Designing a minibinder against an archease domain

The chemical problem at this site was a mixed surface: acidic and amide side chains, which are costly to strip of water, lay beside hydrophobic ones, which favor burial. The target was an archease domain-containing protein from Candidatus Jorgensenbacteria, and the binder was a helical design of 85 residues.

Target sequence: MIPFKILEHTADMRIRVQGHTEEEVFQSAALALAAILYPEYEKFKKRPGEYEKIVIEAPDINILLVNFLNEVLSRSEINRKIYPRIKFLKFSPKSLETQIFGFPIDYFDEDIKAVTYHEAEIEQNKRGIFEVILTLDI

Starting binder: EIIKIALELSSFYKKIFKELIKAFGDDFSSIADTLFDLVEKAIKKGMSPKAISRIIKRFISRLEDNEILQSFLKIFLREILKLLQ

Predicted structure:
Amino acid sequence: MIPFKILEHTADMRIRVQGHTEEEVFQSAALALAAILYPEYEKFKKRPGEYEKIVIEAPDINILLVNFLNEVLSRSEINRKIYPRIKFLKFSPKSLETQIFGFPIDYFDEDIKAVTYHEAEIEQNKRGIFEVILTLDI
Amino acid sequence: EIIKIALELSSFYKKIFKELIKAFGDDFSSIADTLFDLVEKAIKKGMSPKAISRIIKRFISRLEDNEILQSFLKIFLREILKLLQ
């Protein structure tokens, strides 16, 4: 399983995100955002980060994912950090409470305006892997 | 000086938004606190009007089912951008 793959990078960027569970999809998506913002993200792979708490509710899991990623994106911009790792304190299809672990960075490699709701639908493939294609507005 | 005025404007809009939310129940209270905390932090850090606008617009998108609350935040966005530009 590859957590994410950039499918195209034109006026928008489309990425494929995968996980063995719906929680892992959220983790893989946060990792993808971190990697797109800061390609050297792997140097923080084993470091303890400073955490922030996110609490979000949404009508369904697909909207929950997009709302979560947009909040992570805003916090990255404000704090000049990336958040490649998250820890769920509570998780359900309509709500989450999670810790995101941030690492300070000195540049952003991409200028992401938003994670869009466009066709963001988590589905389970025949091998039981959860997958979603996200469209990022750049 | 402009930062102080912008923070006062943000505080004023936060108060009104939280009263407006009461008319719809308290389902949106956490969104209000998060939005205004992030916006005020961005203002304090001197982030560009474009960056602050993106933060607010992302929250407006979370309110897709509530046109009244969306319209209020669009007014806030317009007023804060007018001040910072």
């Amino acid at each position: 399983m590859i957590p994410f793959k950039i499918l195209e990078h034109t006026a928008d960027m489309r990425i494929r995100v995968q996980g063995h569970t719906e929680e892992e999809v959220f983790q893989s998506a946060a990792l993808a955002l971190a990697a797109i913002l800061y390609p050297e993200y792997e140097k923080f792979k084993k470091r303890p980060g400073e955490y922030e708490k996110i609490v979000i509710e949404a009508p369904d899991i697909n909207i929950l994912l997009v709302n979560f990623l947009n909040e992570v994106l805003s916090r990255s911009e404000i704090n000049r950090k990336i958040y490649p790792r998250i820890k769920f304190l509570k998780f359900s299809p309509k709500s989450l409470e999670t810790q995101i672990f941030g690492f300070p960075i000195d540049y952003f490699d991409e200028d992401i305006k938003a994670v869009t709701y466009h066709e963001a639908e988590i589905e389970q493939n025949k091998r039981g892997i959860f997958e979603v294609i996200l469209t990022l507005d750049i | 000086e402009i930062i102080k005025i912008a923070l006062e404007l943000s505080s004023f809009y936060k108060k009104i938004f939280k009263e407006l939310i009461k008319a719809f129940g308290d389902d949106f209270s956490s969104i209000a606190d998060t939005l205004f905390d992030l916006v005020e932090k961005a203002i304090k850090k001197g982030m560009s009007p474009k960056a602050i606008s993106r933060i607010i617009k992302r929250f407006i998108s979370r309110l897709e089912d509530n046109e009244i609350l969306q319209s209020f935040l669009k007014i806030f966005l317009r007023e804060i951008l007018k001040l910072l530009q």

Every structure and outcome here reflects a computed prediction of the interface, not a laboratory measurement.

Initially, binder L38, K45, M47 and I55 gathered around target I78. From helix 3, binder R54, R58 and R62 formed salt bridges with target D111, E77 and E71, respectively. Each mutant was made from the incumbent, the best binder so far, and its substitutions were carried forward only if it took that place.

1. S61V scored about level with the starting design, which stayed the incumbent. On helix 3, serine had only grazed target Y117, whereas valine packed against it. The added hydrophobic contact brought no evident benefit.

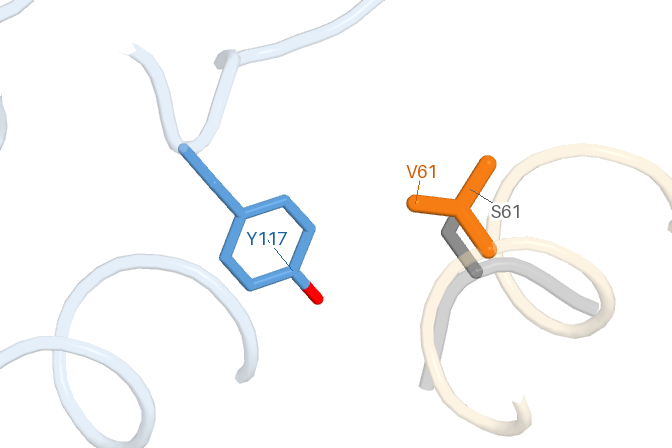
S61V beside target Y117, with the old side chain gray, the new one orange and the target blue. Here and below, any dashes link polar atoms that lie close in one sampled model; the description keeps to bonds found in a majority of the models.

2. T34I+K45R+R58N+E64A was far inferior by the score. The mutant could not be placed reliably on the target. Binder R58 had bridged to target E77, packed against N70 and L73, and hydrogen-bonded to S74 and the backbone of I112 and K113. Asparagine, short and neutral, probably could not sustain that network, although the other substitutions may have contributed.

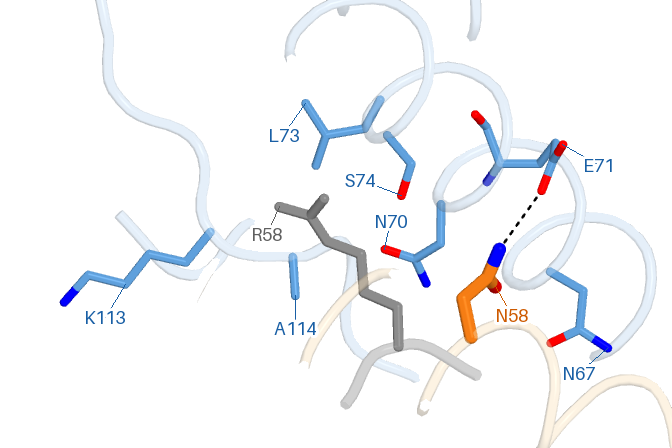
R58N among target N70, L73, S74 and K113.

3. S10I proved superior by the score and became the incumbent. Neither side chain at this helix 1 position held a steady target contact, so the effect was presumably indirect. Elsewhere, binder S30 and K41 gained hydrogen bonds to target E57 and N79, respectively, and binder A42 met target I78, while binder K45 lost its bond to that residue's backbone.

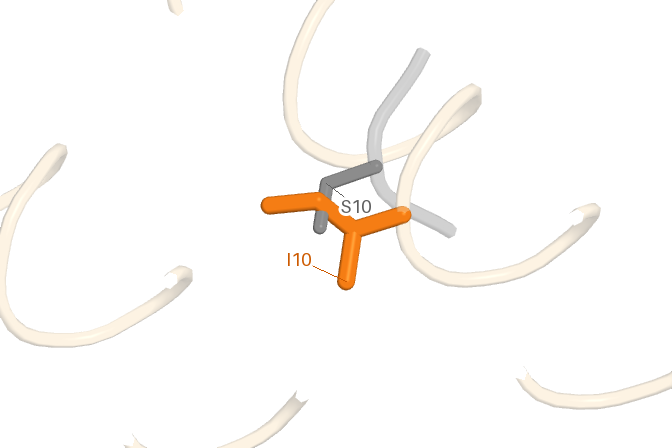
S10I, with no target residue near enough to draw.

4. R62M was inferior by the score. Methionine packed against target N67 and N70 but could not keep arginine's salt bridge to target E71, a likely source of the loss. Binder S30 also lost its hydrogen bond, and binder D27 came near the like charge of target E57.

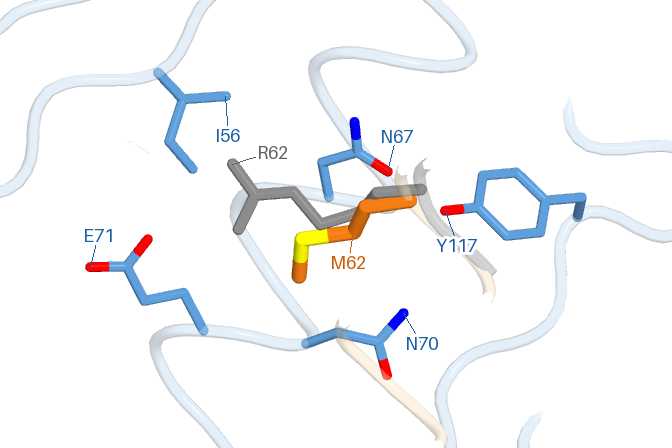
R62M near target N67, N70 and E71.

5. R58I+F59M, on helix 3, scored as far inferior. No dependable binding arrangement emerged. Binder F59 had scarcely reached target E71, so suspicion fell mainly on replacing R58 with a side chain that offered neither charge nor hydrogen bonds, though the substitutions were not separated.

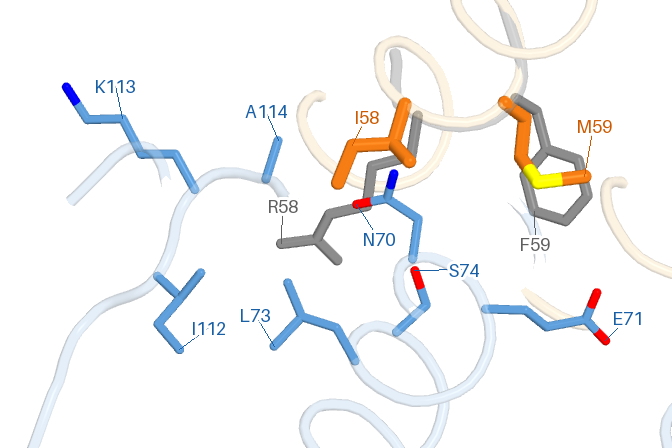
R58I+F59M laid onto the earlier pose, near target N70, E71, S74 and K113.

6. K45N+S61P was superior by the score, and both substitutions were carried forward. On helix 2, lysine's packing against target I78 gave way to a hydrogen bond from asparagine to that residue's backbone. Proline's nonpolar ring rested on target Y117, while binder R62 and E64 gained packing against target I56 and P59, respectively. Neither substitution could be credited alone.

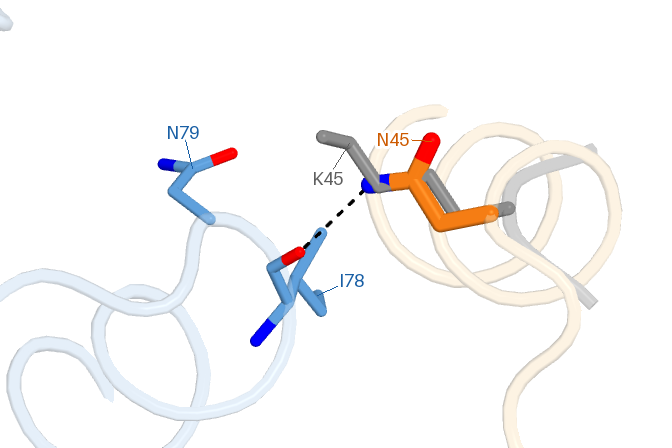
K45N beside target I78 and N79.

7. I52V+R62M came out far inferior to the new incumbent. Methionine kept contact with target N67 but lost the E71 salt bridge and I56 packing. Binder position 52, on helix 3, had no stable target contact before or after.

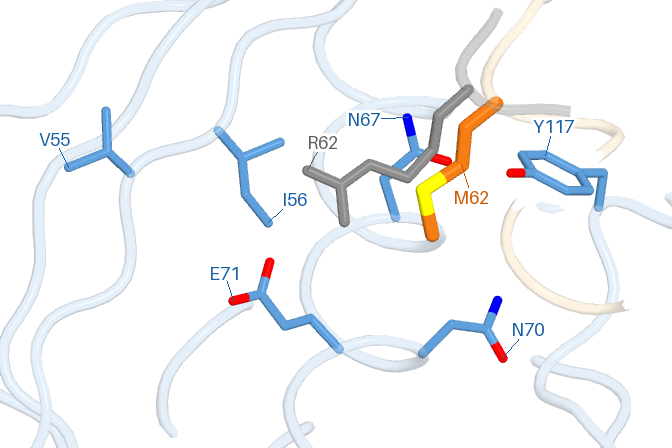
R62M near target I56, N67 and E71.

8. R62M alone, on this same incumbent, was inferior by the score. Again the links to target E71 and I56 disappeared. The milder decline suggested that I52V had added to the previous loss, perhaps by loosening the binder's own packing.

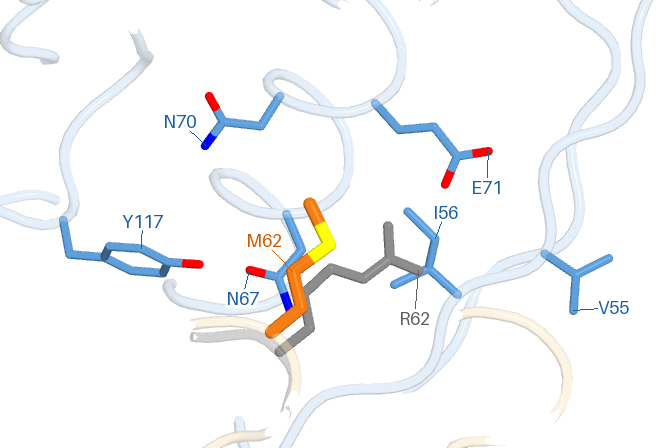
R62M with target V55, I56, N67 and E71.

9. A42L+M47R+F59Y+R62A ranked as inferior. Leucine still packed on target I78, the new loop arginine bonded to the I78 backbone, and tyrosine reached target N70 and the E71 backbone. These contacts apparently did not offset the losses, which included binder R62's salt bridge and binder M47's packing on target E77 and I78.

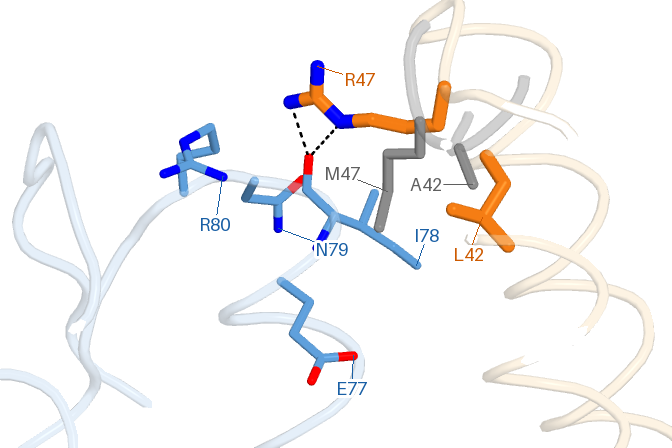
M47R+A42L around target E77, I78, N79 and R80.

10. D65Q left the score essentially unchanged and was not kept. This loop position made no lasting target contact as either acid or amide, consistent with its charge mattering little.

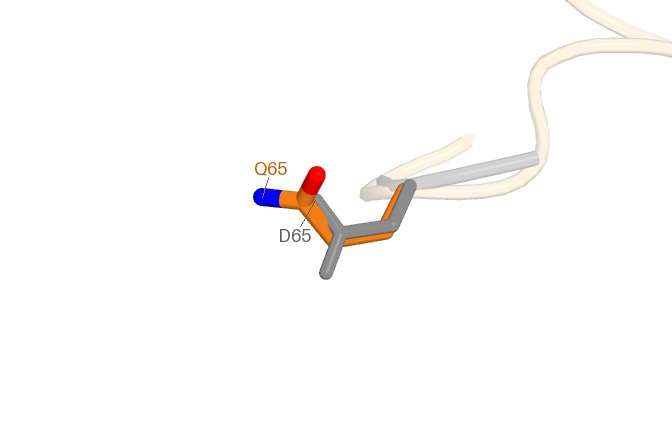
D65Q, with no target residue within drawing range.

11. K18L was comparable to the incumbent, which stayed in place. Neither lysine nor leucine engaged the target from helix 1. Binder K41 lost its contacts with target I78 and N79, suggesting that these were dispensable.

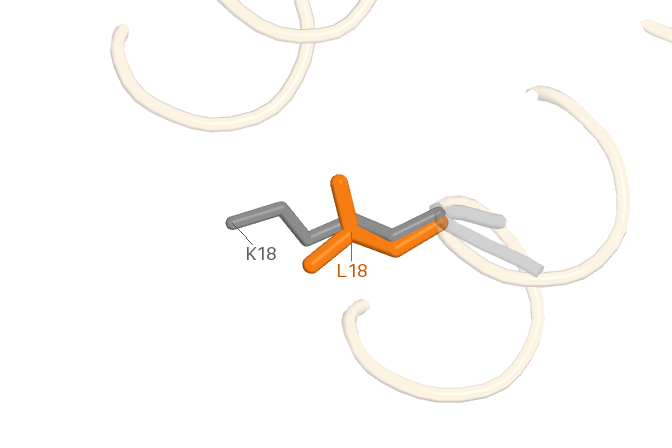
K18L, with no target residue close enough to show.

12. By the score, M47E+I55L+R58E+E64M was far inferior. The prediction gave no trustworthy placement. Glutamates replaced binder M47 and R58, which had both contacted target E77, so charge repulsion plausibly compounded the loss of arginine's hydrogen bonds. The other substitutions altered residues that had packed on target I78 and P59.

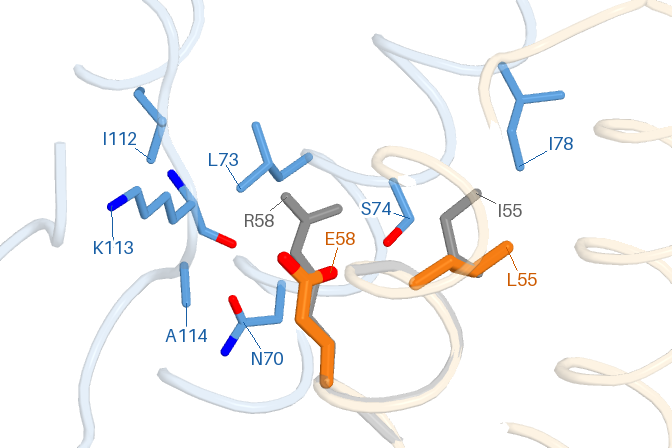
R58E+I55L laid onto the earlier pose, near target L73, S74, I78 and K113.

13. K41D+N45D+R54Y+R62T scored as far inferior. Its position on the target was uncertain. It removed the arginines paired with target D111 and E71 and put acids on helix 2 where target I78 and N79 had been contacted. So large a shift toward negative charge probably suited this acidic site poorly.

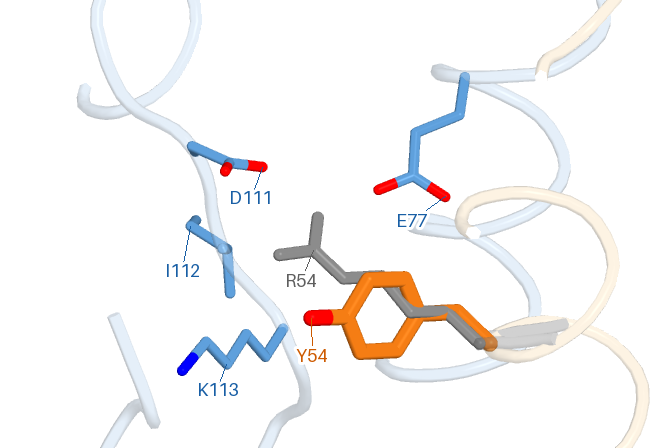
R54Y laid onto the earlier pose, beside target E77, D111 and K113.

14. R62F was far inferior by the score. Phenylalanine packed on target P59, I63 and Y117 in place of arginine's partners I56, N67 and E71. Binder L38, K41 and N45 also lost contacts around target I78 and N79, suggesting that accommodating the ring displaced the wider interface.

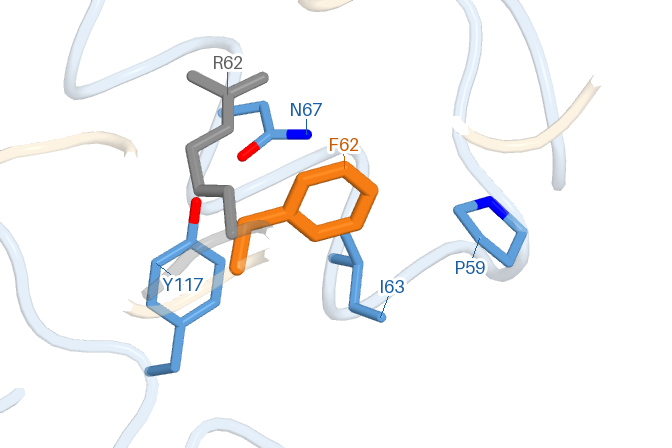
R62F with the old binder laid onto the new pose, near target P59, I63, N67 and Y117.

15. L38A+A42I+R54Q+F59V proved far inferior. No convincing complex was predicted. Binder L38 had packed on target R75 and I78, with binder A42 also against I78, so resizing them may have spoiled that fit. Glutamine also removed the charge facing target D111, but no single cause was isolated.

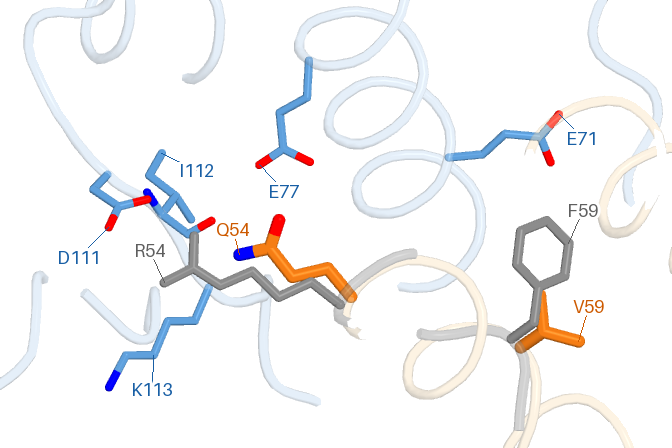
R54Q+F59V laid onto the earlier pose, near target E71, D111 and K113.

16. F17M+S30I+M47L+A51K was superior by the score and took over as incumbent. Leucine preserved methionine's packing on target E77 and I78. Binder I30 just brushed target V55, binder K51 on helix 3 skimmed target E77 and D111, and position 17 remained without steady contact. Extra positive charge near those acids may have helped, but the contacts did not clearly explain the gain.

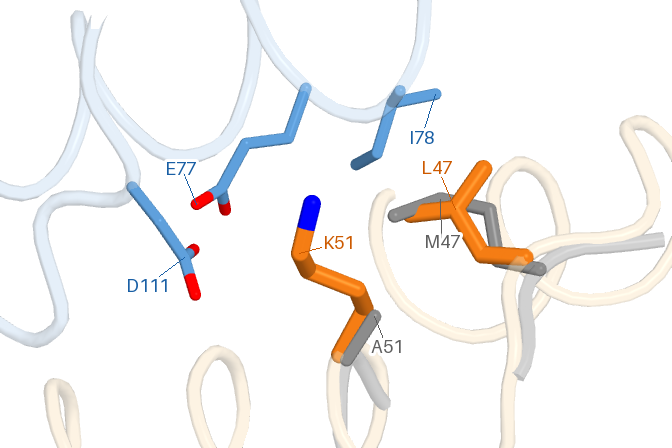
M47L+A51K beside target E77, I78 and D111.

17. R54Y scored on a par with the incumbent and was not adopted. Tyrosine retained packing on target K113 but gave up the D111 salt bridge. Binder K51 formed a bridge to target E77, which may have compensated.

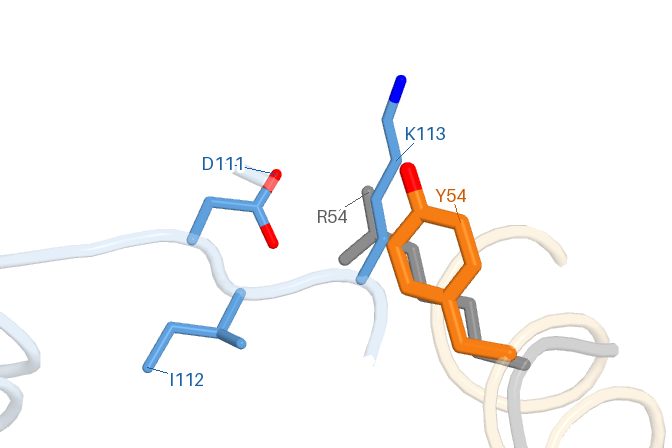
R54Y beside target D111, I112 and K113.

18. I30W+P61M was inferior by the score. Tryptophan on helix 2 packed against target E57, and methionine kept contact with target Y117. However, binder R62 and E64 lost their packing on target I56 and P59. Proline may have helped position those neighbors, although the bulky tryptophan could also have been responsible.

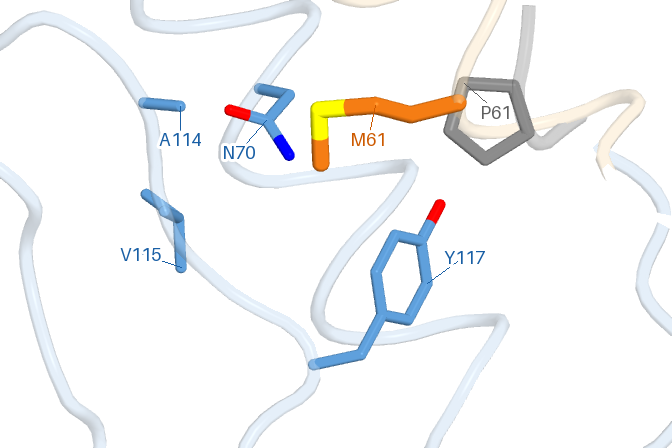
P61M near target N70, A114, V115 and Y117.

The best design overall was mutant 16, far superior to the start by the score and with a confidently predicted interface. It carried S10I+F17M+S30I+K45N+M47L+A51K+S61P.

Final binder: EIIKIALELISFYKKIMKELIKAFGDDFSIIADTLFDLVEKAIKNGLSPKKISRIIKRFIPRLEDNEILQSFLKIFLREILKLLQ

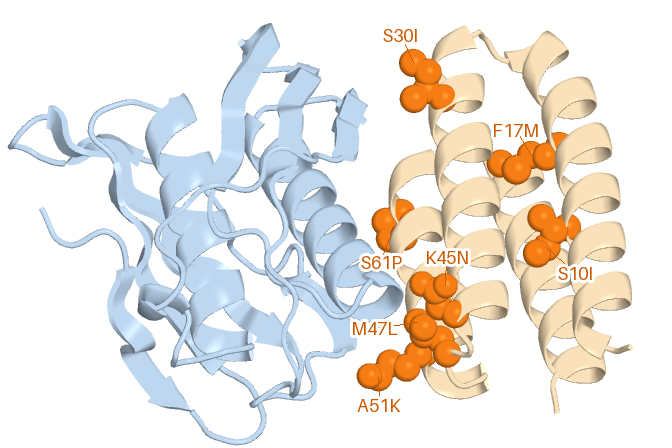
The final complex, with the target pale blue, the binder pale orange and side chains differing from the start as orange spheres.

The predictions favored long, positive, hydrogen-bonding side chains on helix 3: binder R58 for target S74, E77 and the backbone of I112 and K113, and binder R62 for target E71. Single substitutions supported R62 directly, whereas R58 was replaced only in combinations, all far inferior. Binder position 54 tolerated tyrosine when K51 was present.

Around target I78, the favored design placed aliphatic binder residues L38, A42, L47 and I55, with the amide of N45 bonding to the target backbone. Binder P61 covered target Y117, and isoleucine at binder position 10 helped without steady contact. The predictions argued against adding acids near this acidic surface, and against trading binder R58 or R62 for short or hydrophobic side chains, even where new packing appeared.